The target is a DinB family protein from Acetobacter.

Target sequence: MLKDIMIYKKWIDDNAINSLLEAEKDKCQKSIDDIRFWLAHINIVDQIFKAHLSGQKHDYTSTVTHDLPPIQDIIESIHETDQWFIDYAETLDGNNPNKPIDFIFTDGSPGTLTPSEMLTHLLTHGLYHLSVLDQKISEHGYGLKGVLLTTHKKSLSK

Starting binder sequence: RRFTADDLEELQAYALDLFYEYGGDDDNSDEQAQALQIVAEALLLIADSDEPFDLEKLKAILDLFFRNR

A model of the two together, with the target as the first chain:
Amino acid sequence: MLKDIMIYKKWIDDNAINSLLEAEKDKCQKSIDDIRFWLAHINIVDQIFKAHLSGQKHDYTSTVTHDLPPIQDIIESIHETDQWFIDYAETLDGNNPNKPIDFIFTDGSPGTLTPSEMLTHLLTHGLYHLSVLDQKISEHGYGLKGVLLTTHKKSLSK
Amino acid sequence: RRFTADDLEELQAYALDLFYEYGGDDDNSDEQAQALQIVAEALLLIADSDEPFDLEKLKAILDLFFRNR
Repeated sequence: MLKDIMIYKKWIDDNAINSLLEAEKDKCQKSIDDIRFWLAHINIVDQIFKAHLSGQKHDYTSTVTHDLPPIQDIIESIHETDQWFIDYAETLDGNNPNKPIDFIFTDGSPGTLTPSEMLTHLLTHGLYHLSVLDQKISEHGYGLKGVLLTTHKKSLSK
Repeated sequence: RRFTADDLEELQAYALDLFYEYGGDDDNSDEQAQALQIVAEALLLIADSDEPFDLEKLKAILDLFFRNR
């Protein structure tokens, strides 16, 4: 179910946010910078596909920025987009058709994806980057509490 | 229908081939390879639970990831 996939994505994002807040509390700037950068990147990609899914334009010309938003703005944006994707996925199981959407990648090349393919991509994109990040920040004691789907499912039954 | 160990191996090998084609980050190569194994396993577990299994569709999702990573 696409809703369950977006709930899994939110769970990973929340684990990364918790690691960011722990690193911020301890003033571990290297871990703060690493987590902040990759969460901002993930959020830009999420915002781009939210625009495609809702038929709106966006102004991003790149998925990477060196002018990172404040930590709290990143957290609020992630919470908003993750909830939006969960709500959107629920409509795909009901009233919204899963019809292909034409769009333009930030490099100017054309793309065509269904909403279900876009949502699945958002999971795999975030999971990849946060899995790489998790390994790096674990060396400093700020590893994510979990990234695996099996770990997520265990957490639901507790 | 259910995926096999060979299906997982095939998807993980496909992901690694794409990774090396698009130029892996030498500083993070082991971490990236492990992350790709995690992604491939998550895709197979999701596909096994909700719809008819289609390995070629999962490969297409991986292609999209490397284009927009």

All structures and changes in binding described here are computed predictions, not experimental measurements.

## Mutant E31K

The mutation E31K, in the binder's second helix, is predicted to tighten binding. The original glutamate rests against target Q135 and forms a backbone hydrogen bond with it. Lysine keeps both interactions, reaches target K136 and forms a salt bridge with target E139, so charge complementarity is a likely source of the gain. Elsewhere, binder F53 settles against target S116 and T120, which may also contribute. This mutant becomes the parent sequence.

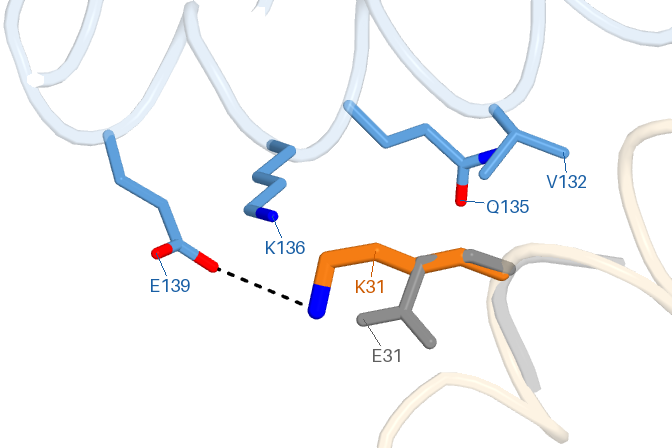
Binder mutation E31K, with the old side chain in gray, the new one in orange, and target V132, Q135, K136 and E139 in blue. Here and below, any dashes link polar atoms that lie close in one sampled model; the text counts only contacts that most of the models share.

## Mutant A35L/R67Q

With A35L in the second helix and R67Q in the third, the design is far less likely to bind, by the model. In the parent sequence, A35 sits against target Y128 and S131, while R67 contacts target F105 and hydrogen-bonds to S109. The mutant cannot be placed reliably on the target. Leucine may crowd the alanine site, but its effect cannot be separated from the loss of arginine. Neither mutation is kept.

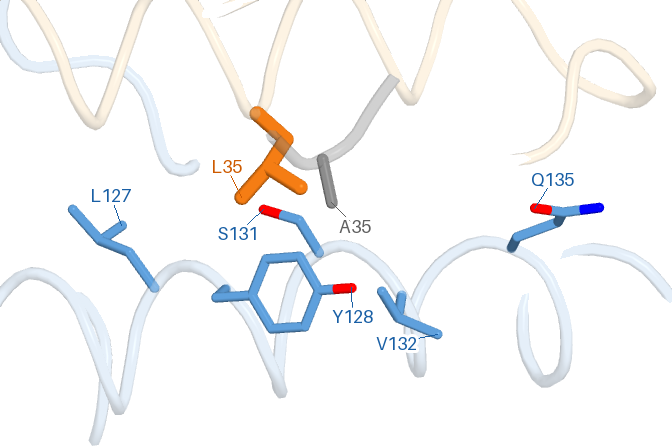
Binder mutation A35L beside target L127, Y128, S131, V132 and Q135.

## Mutant A35Y

On its own, A35Y has a strongly negative predicted effect. Again no dependable bound structure emerges, so the tyrosine's contacts are unknown. The space that alanine occupies beside target Y128 and S131 probably has room for a methyl group but not for an aromatic ring. Alanine is retained.

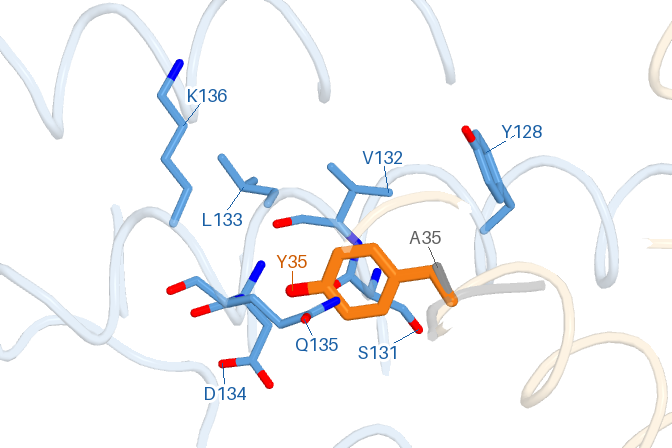
Binder mutation A35Y laid onto the pose of the parent sequence, with target Y128, S131, V132 and Q135 among the residues drawn.

## Mutant R69M

At the binder's C-terminus, R69M leaves predicted binding essentially unchanged. The arginine residue makes a backbone hydrogen bond with target H41, whereas methionine only grazes target T63, Y128 and H129. That bond appears to contribute little, as is plausible at a mobile chain end. The mutation is not carried forward.

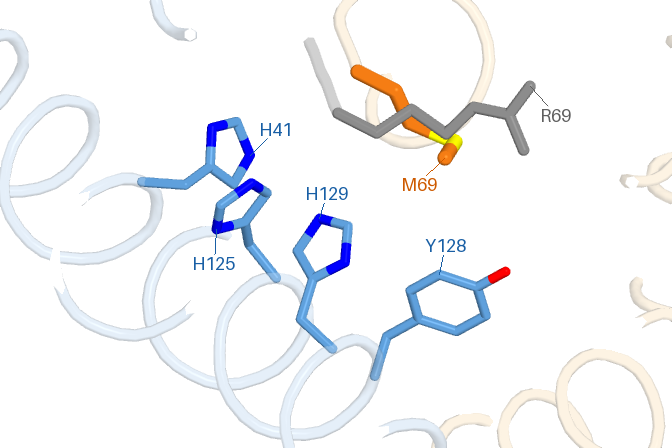
Binder mutation R69M near target H41, H125, Y128 and H129.

## Mutant L43I

The second-helix mutant L43I is expected to be a weaker binder. Leucine lightly brushes target T120 and T124, and isoleucine sits more firmly against T124, so the contacts do not explain the loss. One possibility is that branching next to the backbone suits this helical position less well. Leucine stays.

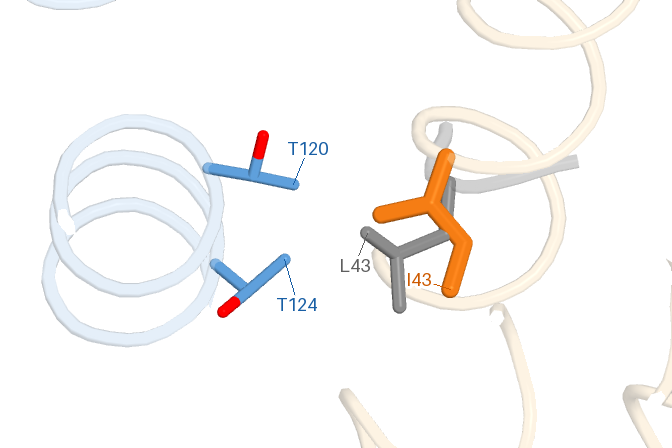
Binder mutation L43I opposite target T120 and T124.

## Mutant D50A

D50A, at the end of the second helix, gives a much poorer predicted binder. Aspartate hydrogen-bonds to the backbone of target M1, despite lying near the like charge of target D4. Alanine makes no lasting contact, and the disturbance spreads: binder F53 leaves target S116 and T120, and binder L64 leaves target F105. The aspartate may therefore help to seat the whole binder, and it is retained.

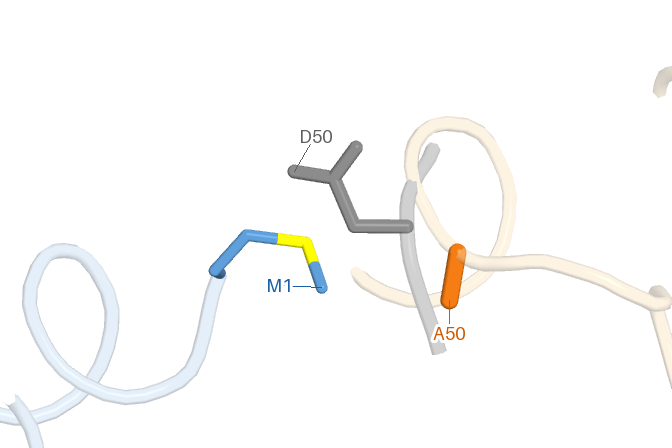
Binder mutation D50A next to target M1.

## Mutant A35G

The A35G mutant is predicted to bind more weakly. Where alanine fits against target Y128 and S131, glycine makes only glancing contact with these residues and Q135. Removing the methyl group probably costs both packing and helix stability. Taken with the larger replacements, this suggests a site closely matched to alanine, which remains in the parent sequence.

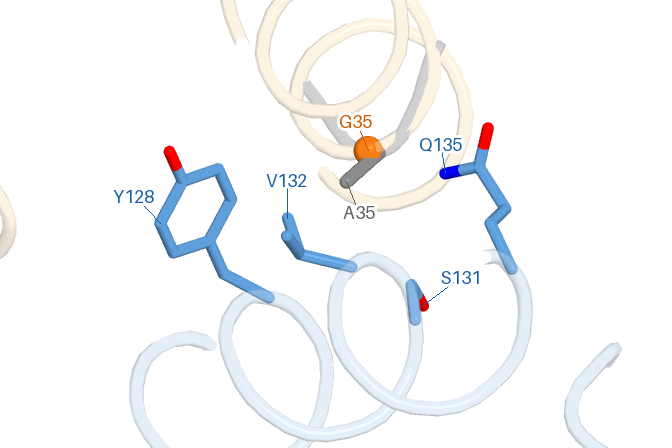
Binder mutation A35G facing target Y128, S131, V132 and Q135.

## Mutant K31Y/D50Q

Combining K31Y and D50Q, at opposite ends of the second helix, has a negative predicted effect. Tyrosine lies against target V132, Q135 and K136 and keeps the backbone hydrogen bond, but the salt bridge to target E139 gives way to a hydrogen bond. Glutamine loses the bond to target M1 and merely skims M1, L2 and I5. Binder F53 also parts from target S116 and T120. Either mutation could be responsible, and both are discarded.

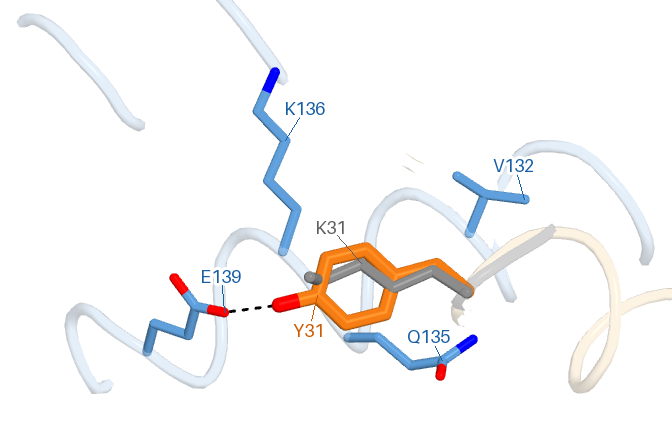
Binder mutation K31Y with target V132, Q135, K136 and E139.

## Mutant L64N

In the third helix, L64N makes the design less likely to bind, by the model. Leucine spans target F105, L113 and H121, while asparagine maintains contact only with L113. A polar amide seems a poor match for this largely nonpolar patch, and the parent sequence keeps leucine.

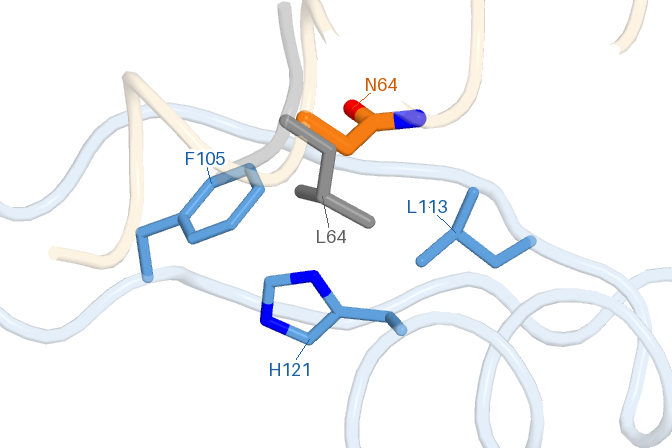
Binder mutation L64N against target F105, L113 and H121.

## Mutant A42W

The mutation A42W, midway along the second helix, is expected to produce a far weaker binder. Alanine only just reaches target L127 and L149, which might suggest space to fill. With tryptophan, however, the model finds no convincing bound arrangement, presumably because the indole ring exceeds the available room. The mutation is dropped.

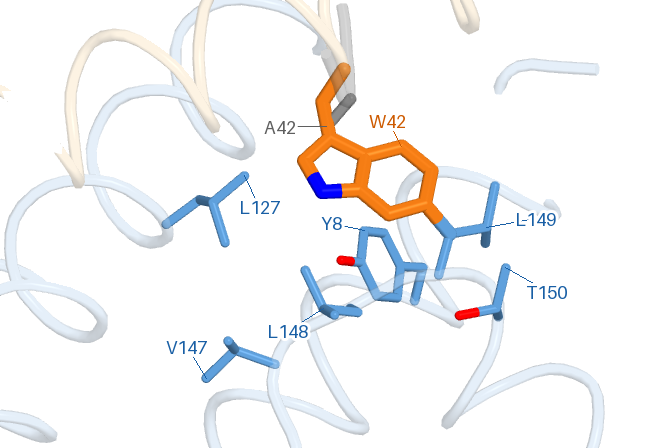
Binder mutation A42W among target Y8, L127, V147, L148, L149 and T150.

## Mutant A42T

At the same position, A42T yields a better predicted binder. The marginal contact between alanine and target L127 becomes close packing with threonine. A modest increase in volume appears to close the gap without pushing the surfaces apart. A42T joins E31K in the parent sequence.

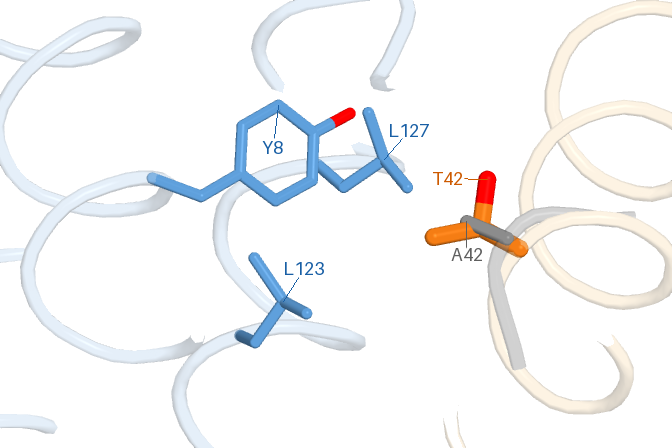
Binder mutation A42T near target Y8, L123 and L127.

## Mutant Q32D/F65M

Together, Q32D in the second helix and F65M in the third are predicted to make the design bind more tightly. Glutamine contacts target Y128 and V132; aspartate gives up V132 but adds a hydrogen bond to Y128. Methionine preserves the phenylalanine's contacts with target T124 and Y128, though not H125. Binder L43 also closes on target T124, and binder D50 moves against target I5 and near D4. The new hydrogen bond and the flexibility of methionine could each improve the fit, but neither is tested alone. Both mutations enter the parent sequence.

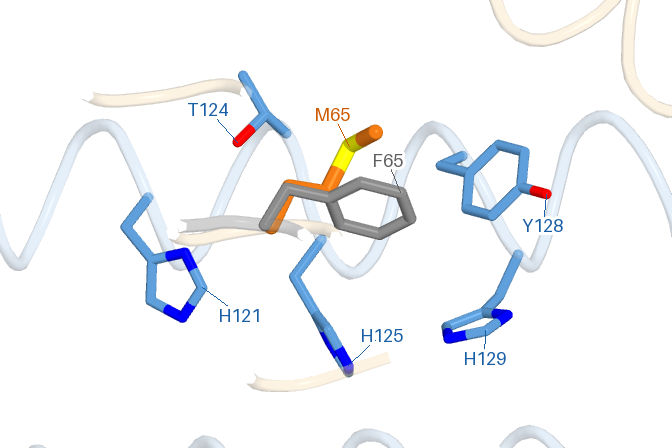
Binder mutation F65M beside target H121, T124, H125, Y128 and H129.

## Mutant T42F

For T42F, the predicted effect is negative. Phenylalanine extends beyond threonine's contact with target L127 to reach I5, Y8, L123, T124 and L149. Meanwhile, binder D50 loses its hydrogen bond to target M1 and its contact with I5. The ring may wedge the end of the helix away from the target, so that richer local packing comes at the expense of the wider interface. Threonine is kept.

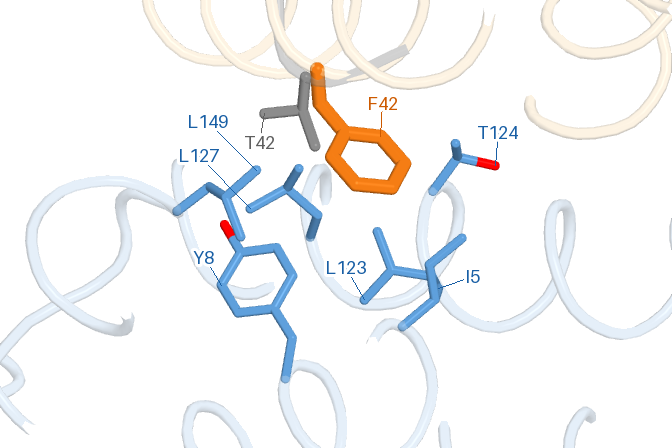
Binder mutation T42F surrounded by target I5, Y8, L123, T124, L127 and L149.

## Mutant L36Y/F53T

The mutant carrying L36Y in the second helix and F53T in the following loop is predicted to bind much more weakly. Tyrosine meets target Y128 as leucine does, but threonine holds none of the phenylalanine's contacts with target S116, E117 and T120. Packing is also lost between binder D32 and target Y128, and between binder D50 and target I5. Detachment of the loop is a plausible cause, although crowding by the tyrosine may share the responsibility. Neither mutation is adopted.

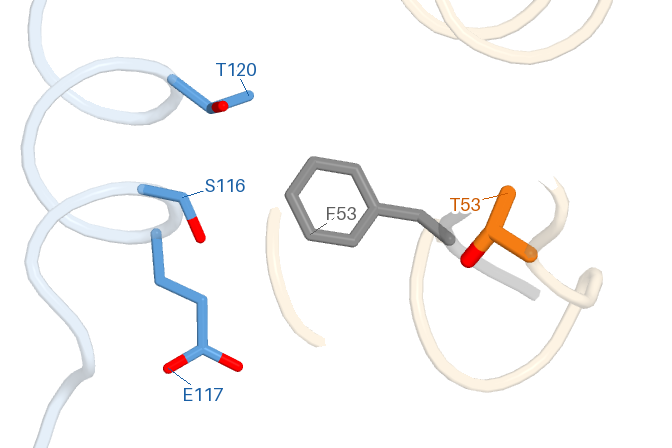
Binder mutation F53T opposite target S116, E117 and T120.

## Mutant L45Q

With L45Q in the second helix, the design is about as likely to bind as the parent sequence, by the model. Glutamine leans on target L149 as leucine does, perhaps through its methylene groups. Binder T42 gains contact with target Y8, and the backbones of binder D50 and target M1 form a hydrogen bond, without evident net benefit. The parent sequence is unchanged.

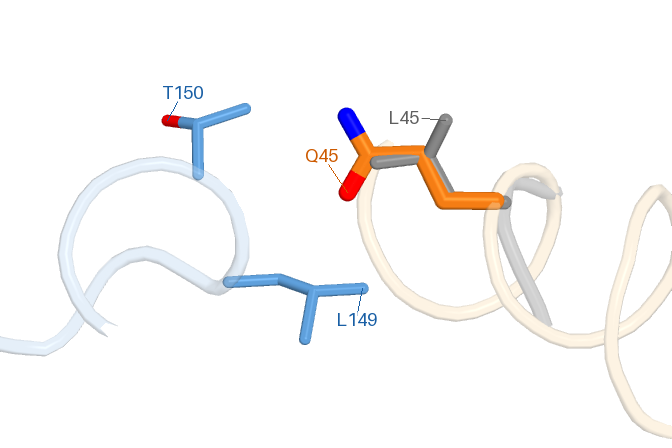
Binder mutation L45Q alongside target L149 and T150.

## Mutant I46W

One residue further along, I46W gives a far poorer predicted binder. Tryptophan retains the isoleucine's contact with target I5 and adds L149, but binder D50 loses both its bond to target M1 and its contact with I5. As with T42F, a bulky ring seems to displace the end of the helix. Isoleucine remains.

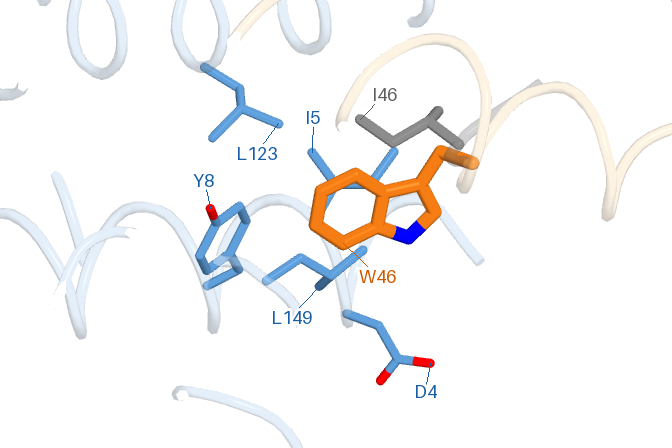
Binder mutation I46W with target D4, I5, Y8, L123 and L149.

## Mutant F53Y/N68T

Pairing F53Y in the loop with N68T in the third helix has a roughly neutral predicted effect. Tyrosine stays against target T120 and trades packing with S116 and E117 for hydrogen bonds to T120 and the S116 backbone. Threonine preserves the asparagine's hydrogen bonds with target H121 and H125 and adds contact with F105, while binder M65 reaches target H125. Both replacements may be tolerated, or their effects may cancel. Neither is carried forward.

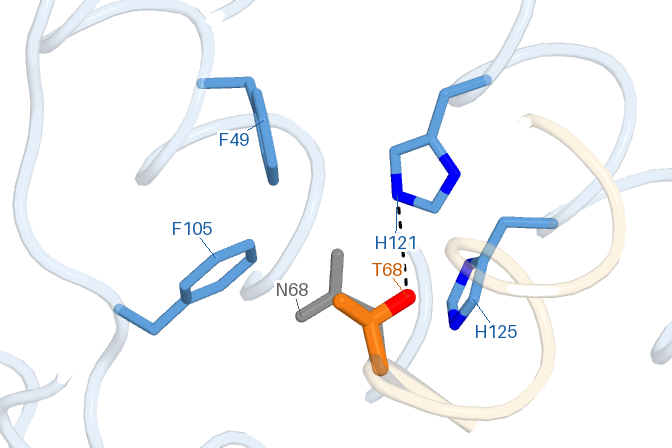
Binder mutation N68T near target F49, F105, H121 and H125.

## The final design and the preferences of the target

The best design carries E31K, Q32D, A42T and F65M. It is expected to be a much stronger binder than the starting design, and its interface is modelled with confidence.

Final binder sequence: RRFTADDLEELQAYALDLFYEYGGDDDNSDKDAQALQIVAETLLLIADSDEPFDLEKLKAILDLMFRNR

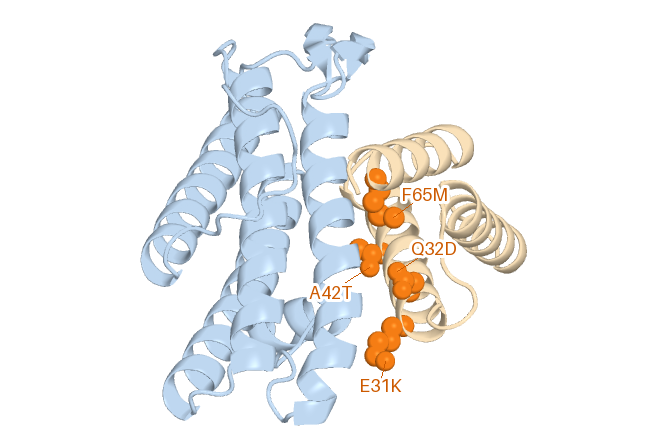
The final complex, with the target in pale blue, the binder in pale orange, and the side chains that differ from the start as orange spheres.

The predictions favor a binder whose second helix lays a largely nonpolar face along the target. Binder A35, L36, I38, V39, T42 and L43 cover the surface around target T124, L127, Y128 and S131, and binder I46 meets target I5. Size and shape matter on this face: alanine is preferred at position 35, threonine at 42, leucine over isoleucine at 43, and isoleucine over tryptophan at 46.

Polar interactions are favored at both ends of this helix, with binder K31 pairing with target E139 and binder D50 bonding to the backbone of target M1. Around target Y128, binder D32 and M65 are supported as a pair. The patch formed by target F105, L113 and H121 suits a hydrophobic residue at binder position 64. An aromatic residue at binder position 53, facing target T120, also appears useful, although that evidence comes from double mutants. Binder positions 45 and 69 tolerate the replacements tried.

The predictions disfavor large aromatic residues at binder positions 35, 42 and 46, glycine at 35, a small polar residue at 64, and removal of the aspartate at 50. Added bulk is best avoided wherever it gains local contacts but pulls D50 away from the target's N-terminus.